# Editing a nanobody against an Actinomycetota nucleotidyltransferase domain

The target is a nucleotidyltransferase domain-containing protein from an Actinomycetota bacterium.

Target sequence: MKVGEQVKLKKRLFEILSKTYKSNNIFIFGSHAYGKPDVDSDYDIAIIVKKSSLPQYKRSRIGYSKLRGIGLPVELLVFTEDEIKRLKNVKTSLVSTILEKGLRLDR

Starting nanobody, numbered sequentially along the chain: QVQLQESGGGLVQAGGSLRLSCAASGHTSSINAMGWFRQAPGKEREFVGAINLRYGLTSYADSVKDRFTISRDNAKNTVYLEMNNLKPEDTAVYYCAASRRRRYFPGEESDFDYWGQGTQVTVSS

Folding the sequences together gives this model.
């Protein structure tokens, strides 16, 4: 993917997801952030919301629905701020890795 | 192909505990998550809980949260469901399920590709 296409993709993802989840706290992580992605690699996206009434396994559904037709393999992970606060200091946790090495989408 | 074999079901009195096991065999390297569903007579099959095998992330249905624990033995491709403080409402056939999908928190039936035959858990009052 060309650099200009990557920039447009990141802006599109941010626009859709920030509106959907009412949050600007959105990260790319995994191979597209700090690895070597191949043609089949998912875009791993973490979204941090203030609170949620849904259990973790139900939070991503609306995001997948809103991303329908974008033409990219995306995997969504939605945390609350309280979950982030609890998990950010657990070494080797997925949360600490996202905060350390993830790329923010709000720029 | 992946095959799933549940064990450990049975009859238990309310307030008691039971441990279910699910052993996976076949092409187990393709599995990214394992979990449990249950179906009571006349009801739809419902999610109980799951574990993401890559990250060890667990999630549970609200109805079993704090009473049920999922754990795994990576060396044996086996997951366990430790059920404590059982209630008559927990009576159901419990199905092990496995997912090839990379979902971080799988919990929808459509997330799971392989299913066991089920094991009966009956909780008497």

All complexes described here are models, and the binding outcomes drawn from them are predictions rather than measurements.

## 1. Thr58Arg

The first variant carries Thr58Arg in the binder's CDR2, and computed binding is essentially unchanged. Threonine only grazes target Gln56, and the longer, positively charged arginine does no more. The starting design is kept.

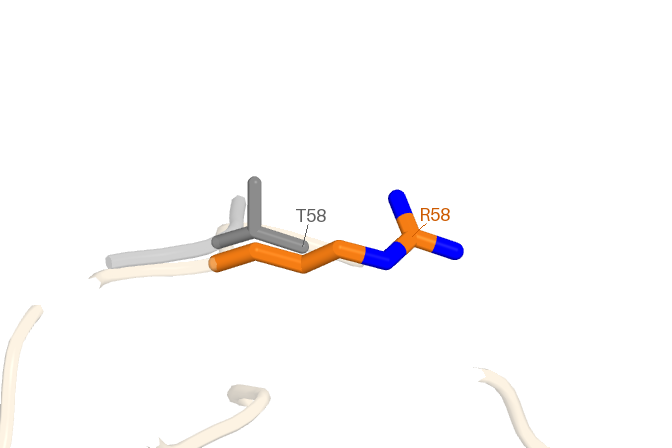
Thr58Arg, with no target residue near enough to draw; close-ups show old side chains in gray, new ones in orange and target residues in blue. The close-ups each come from a single predicted structure, whose polar contacts are dashed; the discussion ignores those that don't recur across predictions.

## 2. Tyr55Ile

With Tyr55Ile, also in CDR2, the predicted effect is negative. The tyrosine rests against Leu94 on a target helix, whereas isoleucine scarcely reaches it. Isoleucine is hydrophobic, but its shorter, branched shape seems a poor substitute for a broad ring. Tyr55 stays.

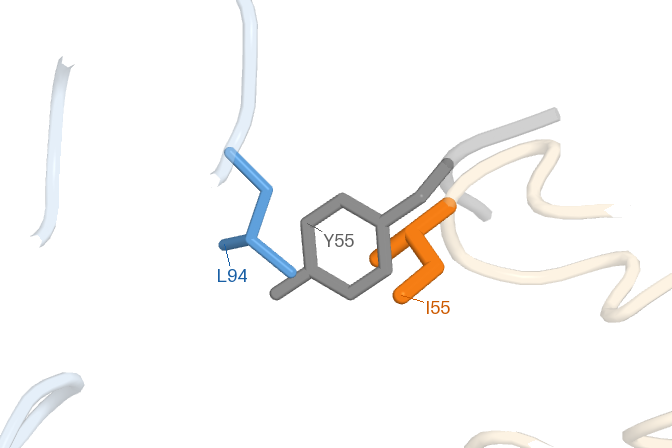
Tyr55Ile beside target Leu94.

## 3. Gly107Arg

The CDR3 edit Gly107Arg comes out ahead in the prediction. Glycine, with no side chain, hardly meets target Tyr57. Arginine both lies against that residue and hydrogen-bonds to it, using a long aliphatic stem and polar tip that are well suited to tyrosine.

The pose also shifts. Binder Tyr55 gains packing on target Phe29 and a hydrogen bond to target Asp44, and binder Leu57 meets target Leu77. In exchange, framework Phe47 leaves target Tyr57, and binder Arg103 loses its packing on target Tyr64 and its salt bridge to target Glu75. The gain may therefore reflect the whole rearrangement. This variant becomes the best design so far.

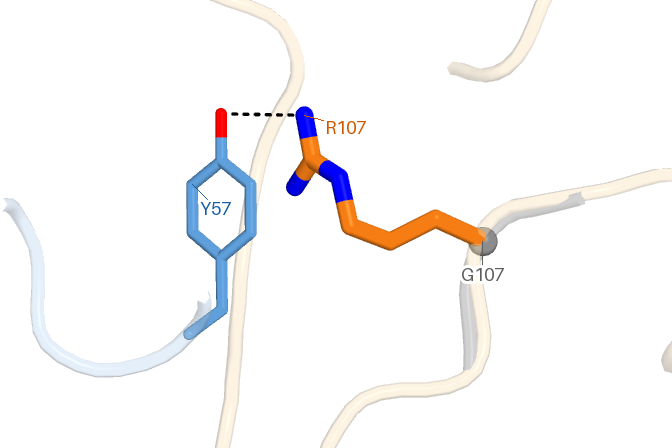
Gly107Arg beside target Tyr57, with the old binder laid onto the new pose.

## 4. Phe105Val

Computed binding goes down sharply with Phe105Val in CDR3. The phenylalanine lies against target Gln56 and Tyr57 on a helix and Leu77 on a strand. With valine, no reliable pose emerges, plausibly because so small a side chain cannot span these residues. Phe105 is retained.

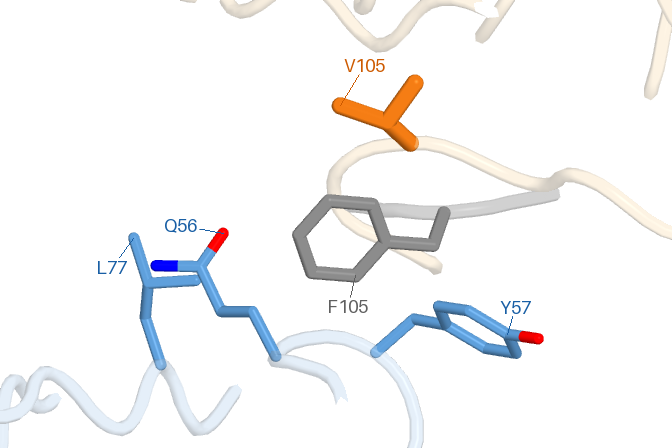
Phe105Val with target Gln56, Tyr57 and Leu77.

## 5. Tyr55His

The Tyr55His variant is inferior by the score. Histidine keeps the contact with target Leu94 but loses tyrosine's packing on Phe29 and its hydrogen bond to Asp44. A smaller, more polar ring probably covers these hydrophobic target residues less well, and the edit is dropped.

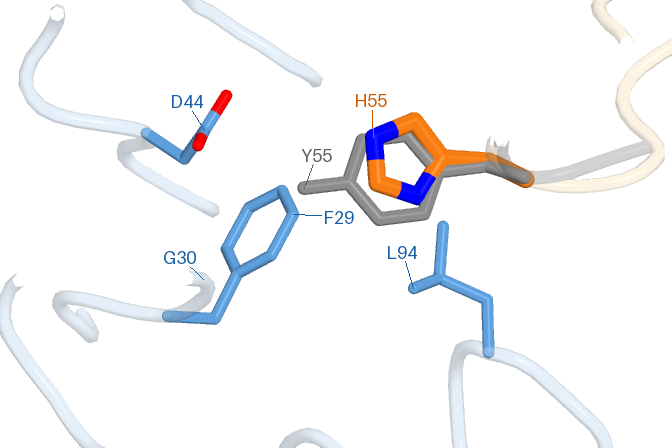
Tyr55His with target Phe29, Gly30, Asp44 and Leu94.

## 6. Arg102Ser

Arg102Ser, in CDR3, finishes level in the prediction. The arginine forms salt bridges with target Asp42 and Asp44 in the starting design, but in the present pose it only brushes them and Glu75. Serine just brushes Glu75, so there appears to be little to lose by removing the charge. Arg102 remains.

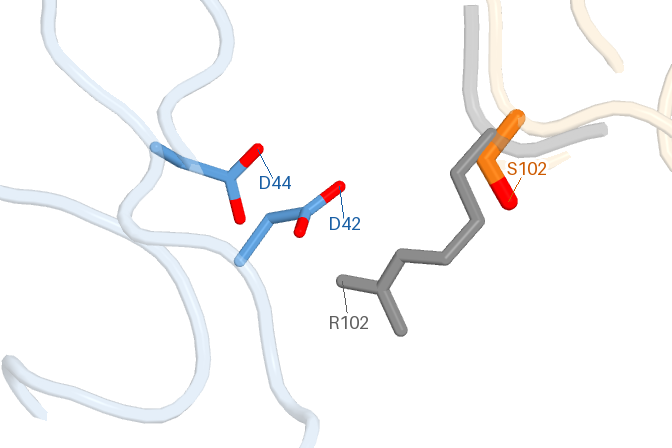
Arg102Ser near target Asp42 and Asp44.

## 7. Phe105Met

For Phe105Met, the predicted effect is strongly negative. Phenylalanine's packing against target Gln56, Tyr57 and Leu77 gives way to a complex that cannot be modeled with confidence. Methionine is hydrophobic and longer than valine, which suggests that the site also needs a flat, rigid ring. The edit is set aside.

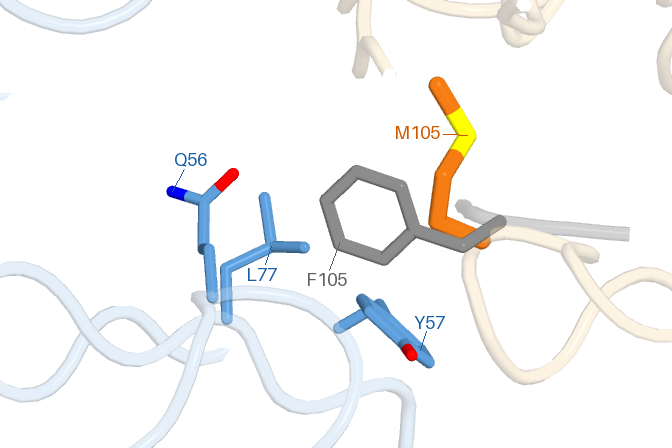
Phe105Met with target Gln56, Tyr57 and Leu77.

## 8. Arg102Ile and Phe105Gly

Together, Arg102Ile and Phe105Gly come out far behind in the prediction, with no dependable pose. The first removes a charge only loosely engaged with the target's acidic residues, and the second removes the ring from target Gln56, Tyr57 and Leu77. Earlier variants make the missing ring the likelier cause, although this pair cannot separate the effects. Neither edit is kept.

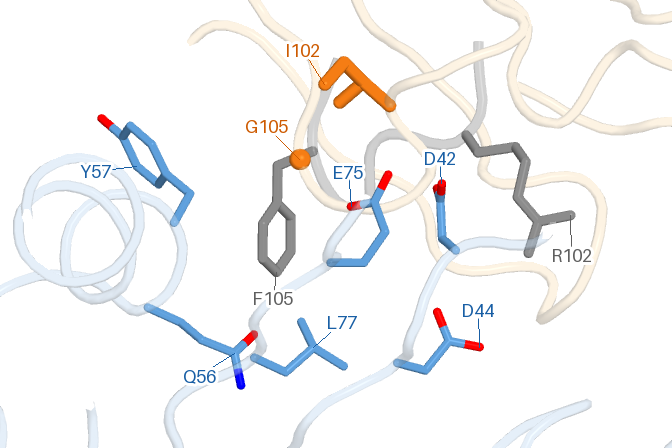
Arg102Ile and Phe105Gly with target Asp42, Asp44, Gln56, Tyr57, Glu75 and Leu77.

## 9. Phe105Tyr and Arg107Val

Combining Phe105Tyr with Arg107Val sends computed binding down steeply, and the binder's placement becomes uncertain. Both original residues touch target Tyr57. Tyrosine adds a hydroxyl to the ring at 105, while valine lacks arginine's reach and hydrogen-bonding tip. Either change could contribute, and both are discarded.

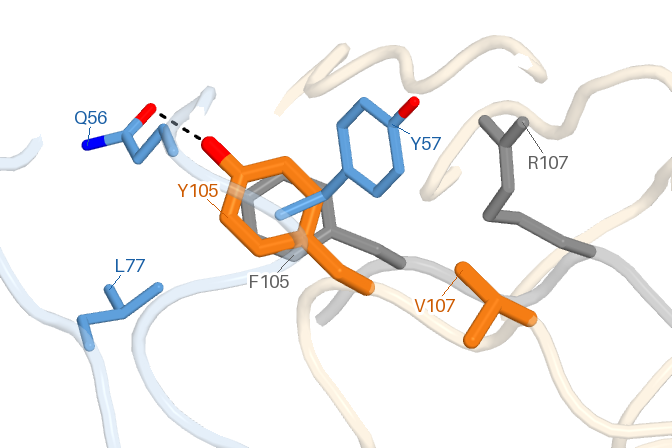
Phe105Tyr and Arg107Val with target Gln56, Tyr57 and Leu77.

## 10. Phe105Tyr

On its own, Phe105Tyr is inferior by the score. Tyrosine still lies against target Gln56, Tyr57 and Leu77, so the contacts do not explain the decline; the hydroxyl may be awkward to accommodate. The loss is milder than in variant 9, implying that Arg107Val adds a penalty there. Phe105 stays.

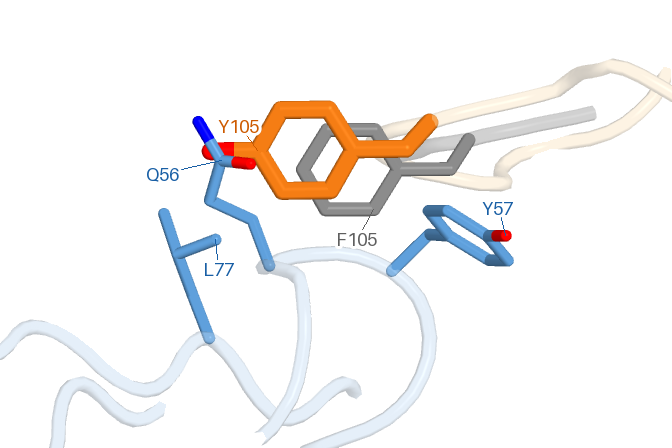
Phe105Tyr with target Gln56, Tyr57 and Leu77.

## 11. Arg103Gly and Arg107Val

The CDR3 pair Arg103Gly and Arg107Val has a large negative predicted effect and yields no trustworthy pose. Arg103 only skims target Glu75, though glycine could loosen the loop. Valine again removes the arginine that packs against and hydrogen-bonds to target Tyr57. The share of each edit is unknown, and both arginines are retained.

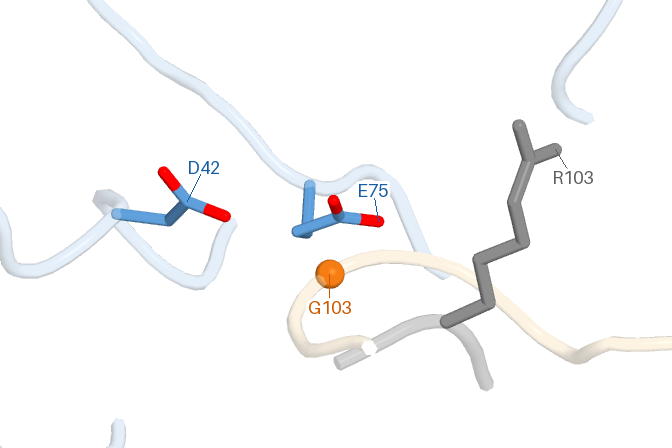
Arg103Gly near target Asp42 and Glu75, with the variant laid onto the earlier design's pose.

## 12. Tyr55Phe

With Tyr55Phe, computed binding goes up. The ring still meets target Phe29 and Leu94, and packing against Asp44 replaces the hydrogen bond to it. Elsewhere, binder Tyr104 loses its packing on Phe29.

The hydroxyl is evidently dispensable, perhaps because its hydrogen bond does not repay the cost of leaving water. Read alongside isoleucine and histidine, this suggests a preference for a large, nonpolar ring. The variant is now the best design so far.

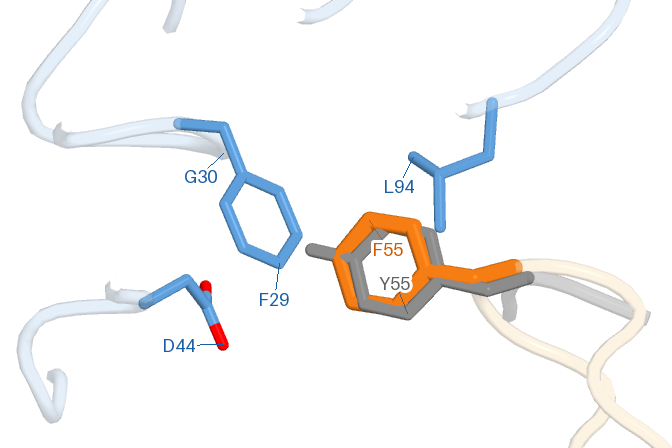
Tyr55Phe with target Phe29, Gly30, Asp44 and Leu94.

## 13. Phe105Tyr with Phe55 in place

Applied to the updated design, Phe105Tyr comes out behind in the prediction. Tyrosine preserves the packing on target Gln56, Tyr57 and Leu77 and adds a hydrogen bond to Gln56, while binder Tyr104 regains target Phe29. These additions do not account for the result, and they show that more contacts need not mean better predicted binding. Phe105 is kept.

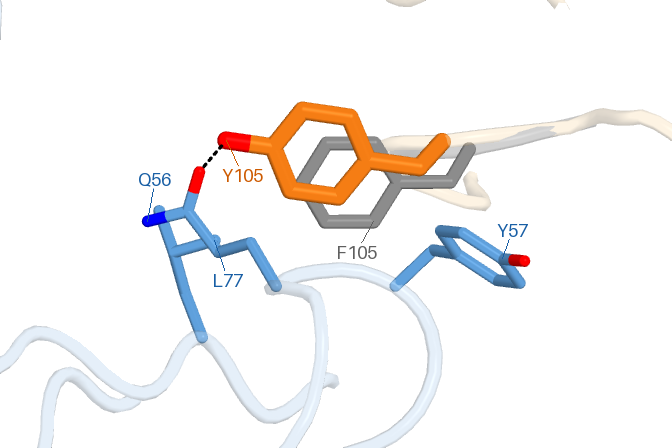
Phe105Tyr in the Phe55 design, with target Gln56, Tyr57 and Leu77.

## 14. Tyr104Leu and Arg107Leu

Computed binding goes down when Tyr104Leu and Arg107Leu are made together in CDR3. Tyr104 lies along target strand residues Glu75, Leu76 and Leu77 and hydrogen-bonds to Asp44. Leucine holds only Glu75, through packing and a backbone hydrogen bond. Leu107 gives up arginine's hold on target Tyr57 and finds no lasting partner.

Binder Ser59 and Tyr60 now engage target Tyr57, and binder Asp62 forms a salt bridge with target Lys58, but binder Leu57 leaves target Leu94. The gains apparently fail to offset the losses, and neither edit is carried forward.

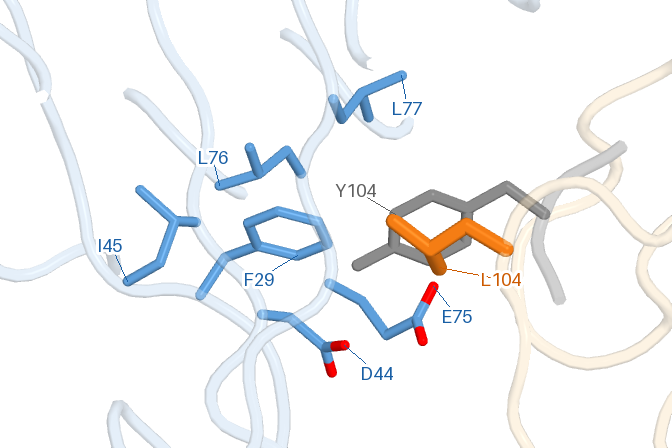
Tyr104Leu with target Phe29, Asp44, Ile45, Glu75, Leu76 and Leu77.

## 15. Asn52His and Pro106Val

The variant with Asn52His in CDR2 and Pro106Val in CDR3 is superior by the score. Neither position keeps steady contact with the target, before or after. Elsewhere, binder Ser59 gains packing on target Tyr57, Arg103 returns to target Tyr64, and Arg102 hydrogen-bonds to the backbone of target Asp40. Binder Arg54 loses a salt bridge to target Asp44.

The effect is presumably indirect: replacing proline, for example, could let the loop settle differently. Neither edit can be credited alone, and both enter the best design so far.

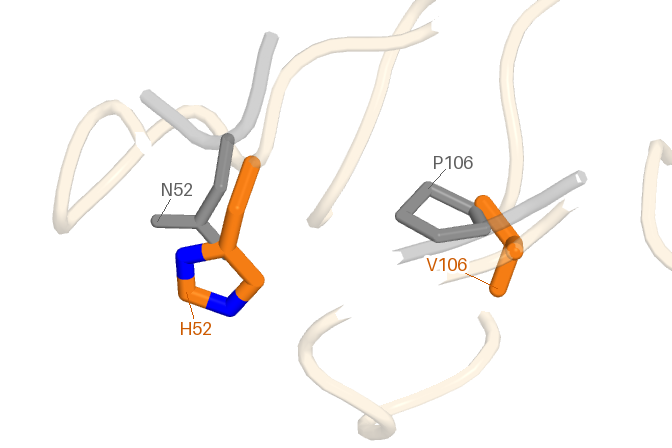
Asn52His and Pro106Val, with no target residue close enough to draw.

## 16. Tyr104Trp and Arg107Ile

Tyr104Trp with Arg107Ile is far inferior by the score, and no convincing pose is found. Tyr104 fits against target Phe29, Glu75, Leu76 and Leu77 and hydrogen-bonds to Asp44, an arrangement that bulkier tryptophan may disturb. Isoleucine cannot reproduce arginine's hydrogen bond to target Tyr57. The two effects are not separated, and both edits are dropped.

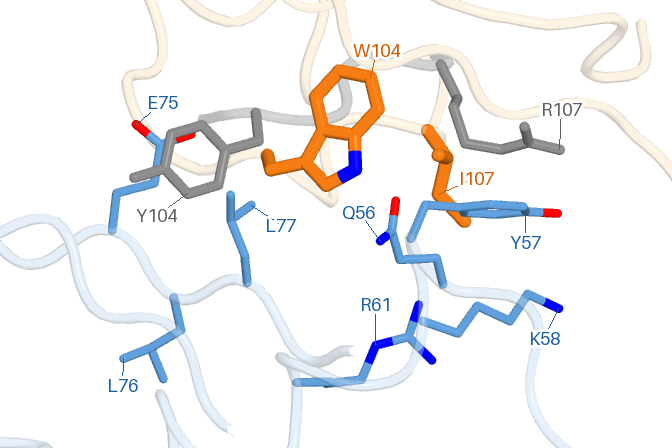
Tyr104Trp and Arg107Ile with target Gln56, Tyr57, Lys58, Arg61, Glu75, Leu76 and Leu77.

## The final design and what the target favors

The best design overall is variant 15, carrying Asn52His, Tyr55Phe, Pro106Val and Gly107Arg. Its interface is modeled with confidence, and its predicted binding is far better than that of the starting nanobody.

Final sequence: QVQLQESGGGLVQAGGSLRLSCAASGHTSSINAMGWFRQAPGKEREFVGAIHLRFGLTSYADSVKDRFTISRDNAKNTVYLEMNNLKPEDTAVYYCAASRRRRYFVREESDFDYWGQGTQVTVSS

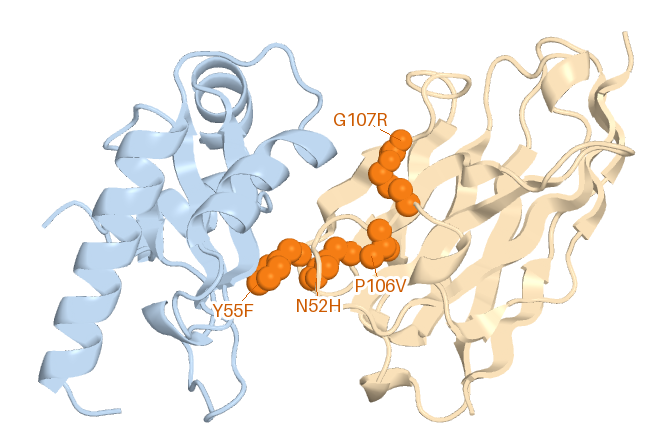
The final complex, with the target in pale blue, the binder in pale orange and side chains that differ from the start as orange spheres.

The predictions favor an interface built on aromatic side chains. Binder position 105 does best with phenylalanine against target Gln56, Tyr57 and Leu77, and position 55 with phenylalanine against target Phe29, Asp44 and Leu94. Position 107 favors arginine, which both packs and hydrogen-bonds with target Tyr57. Tyr104 lies along the target's strand and hydrogen-bonds to Asp44, although its replacements are tested only alongside edits at 107.

Around this core, binder Leu57 meets target Leu77 and Leu94, and Ser59 meets target Tyr57. Binder Arg102 and Arg103 form salt bridges with target Asp42 and Glu75, respectively, though serine at 102 is tolerated in an earlier design. His52 and Val106 are favored as a pair, without steady contacts of their own.

The predictions argue against isoleucine or histidine at 55 and against exchanging Arg107 for an aliphatic residue, although that exchange is never tested alone. They also disfavor an added hydroxyl on the ring at 55 or 105, even where it makes a hydrogen bond, and the clearest warning is against removing the ring at 105.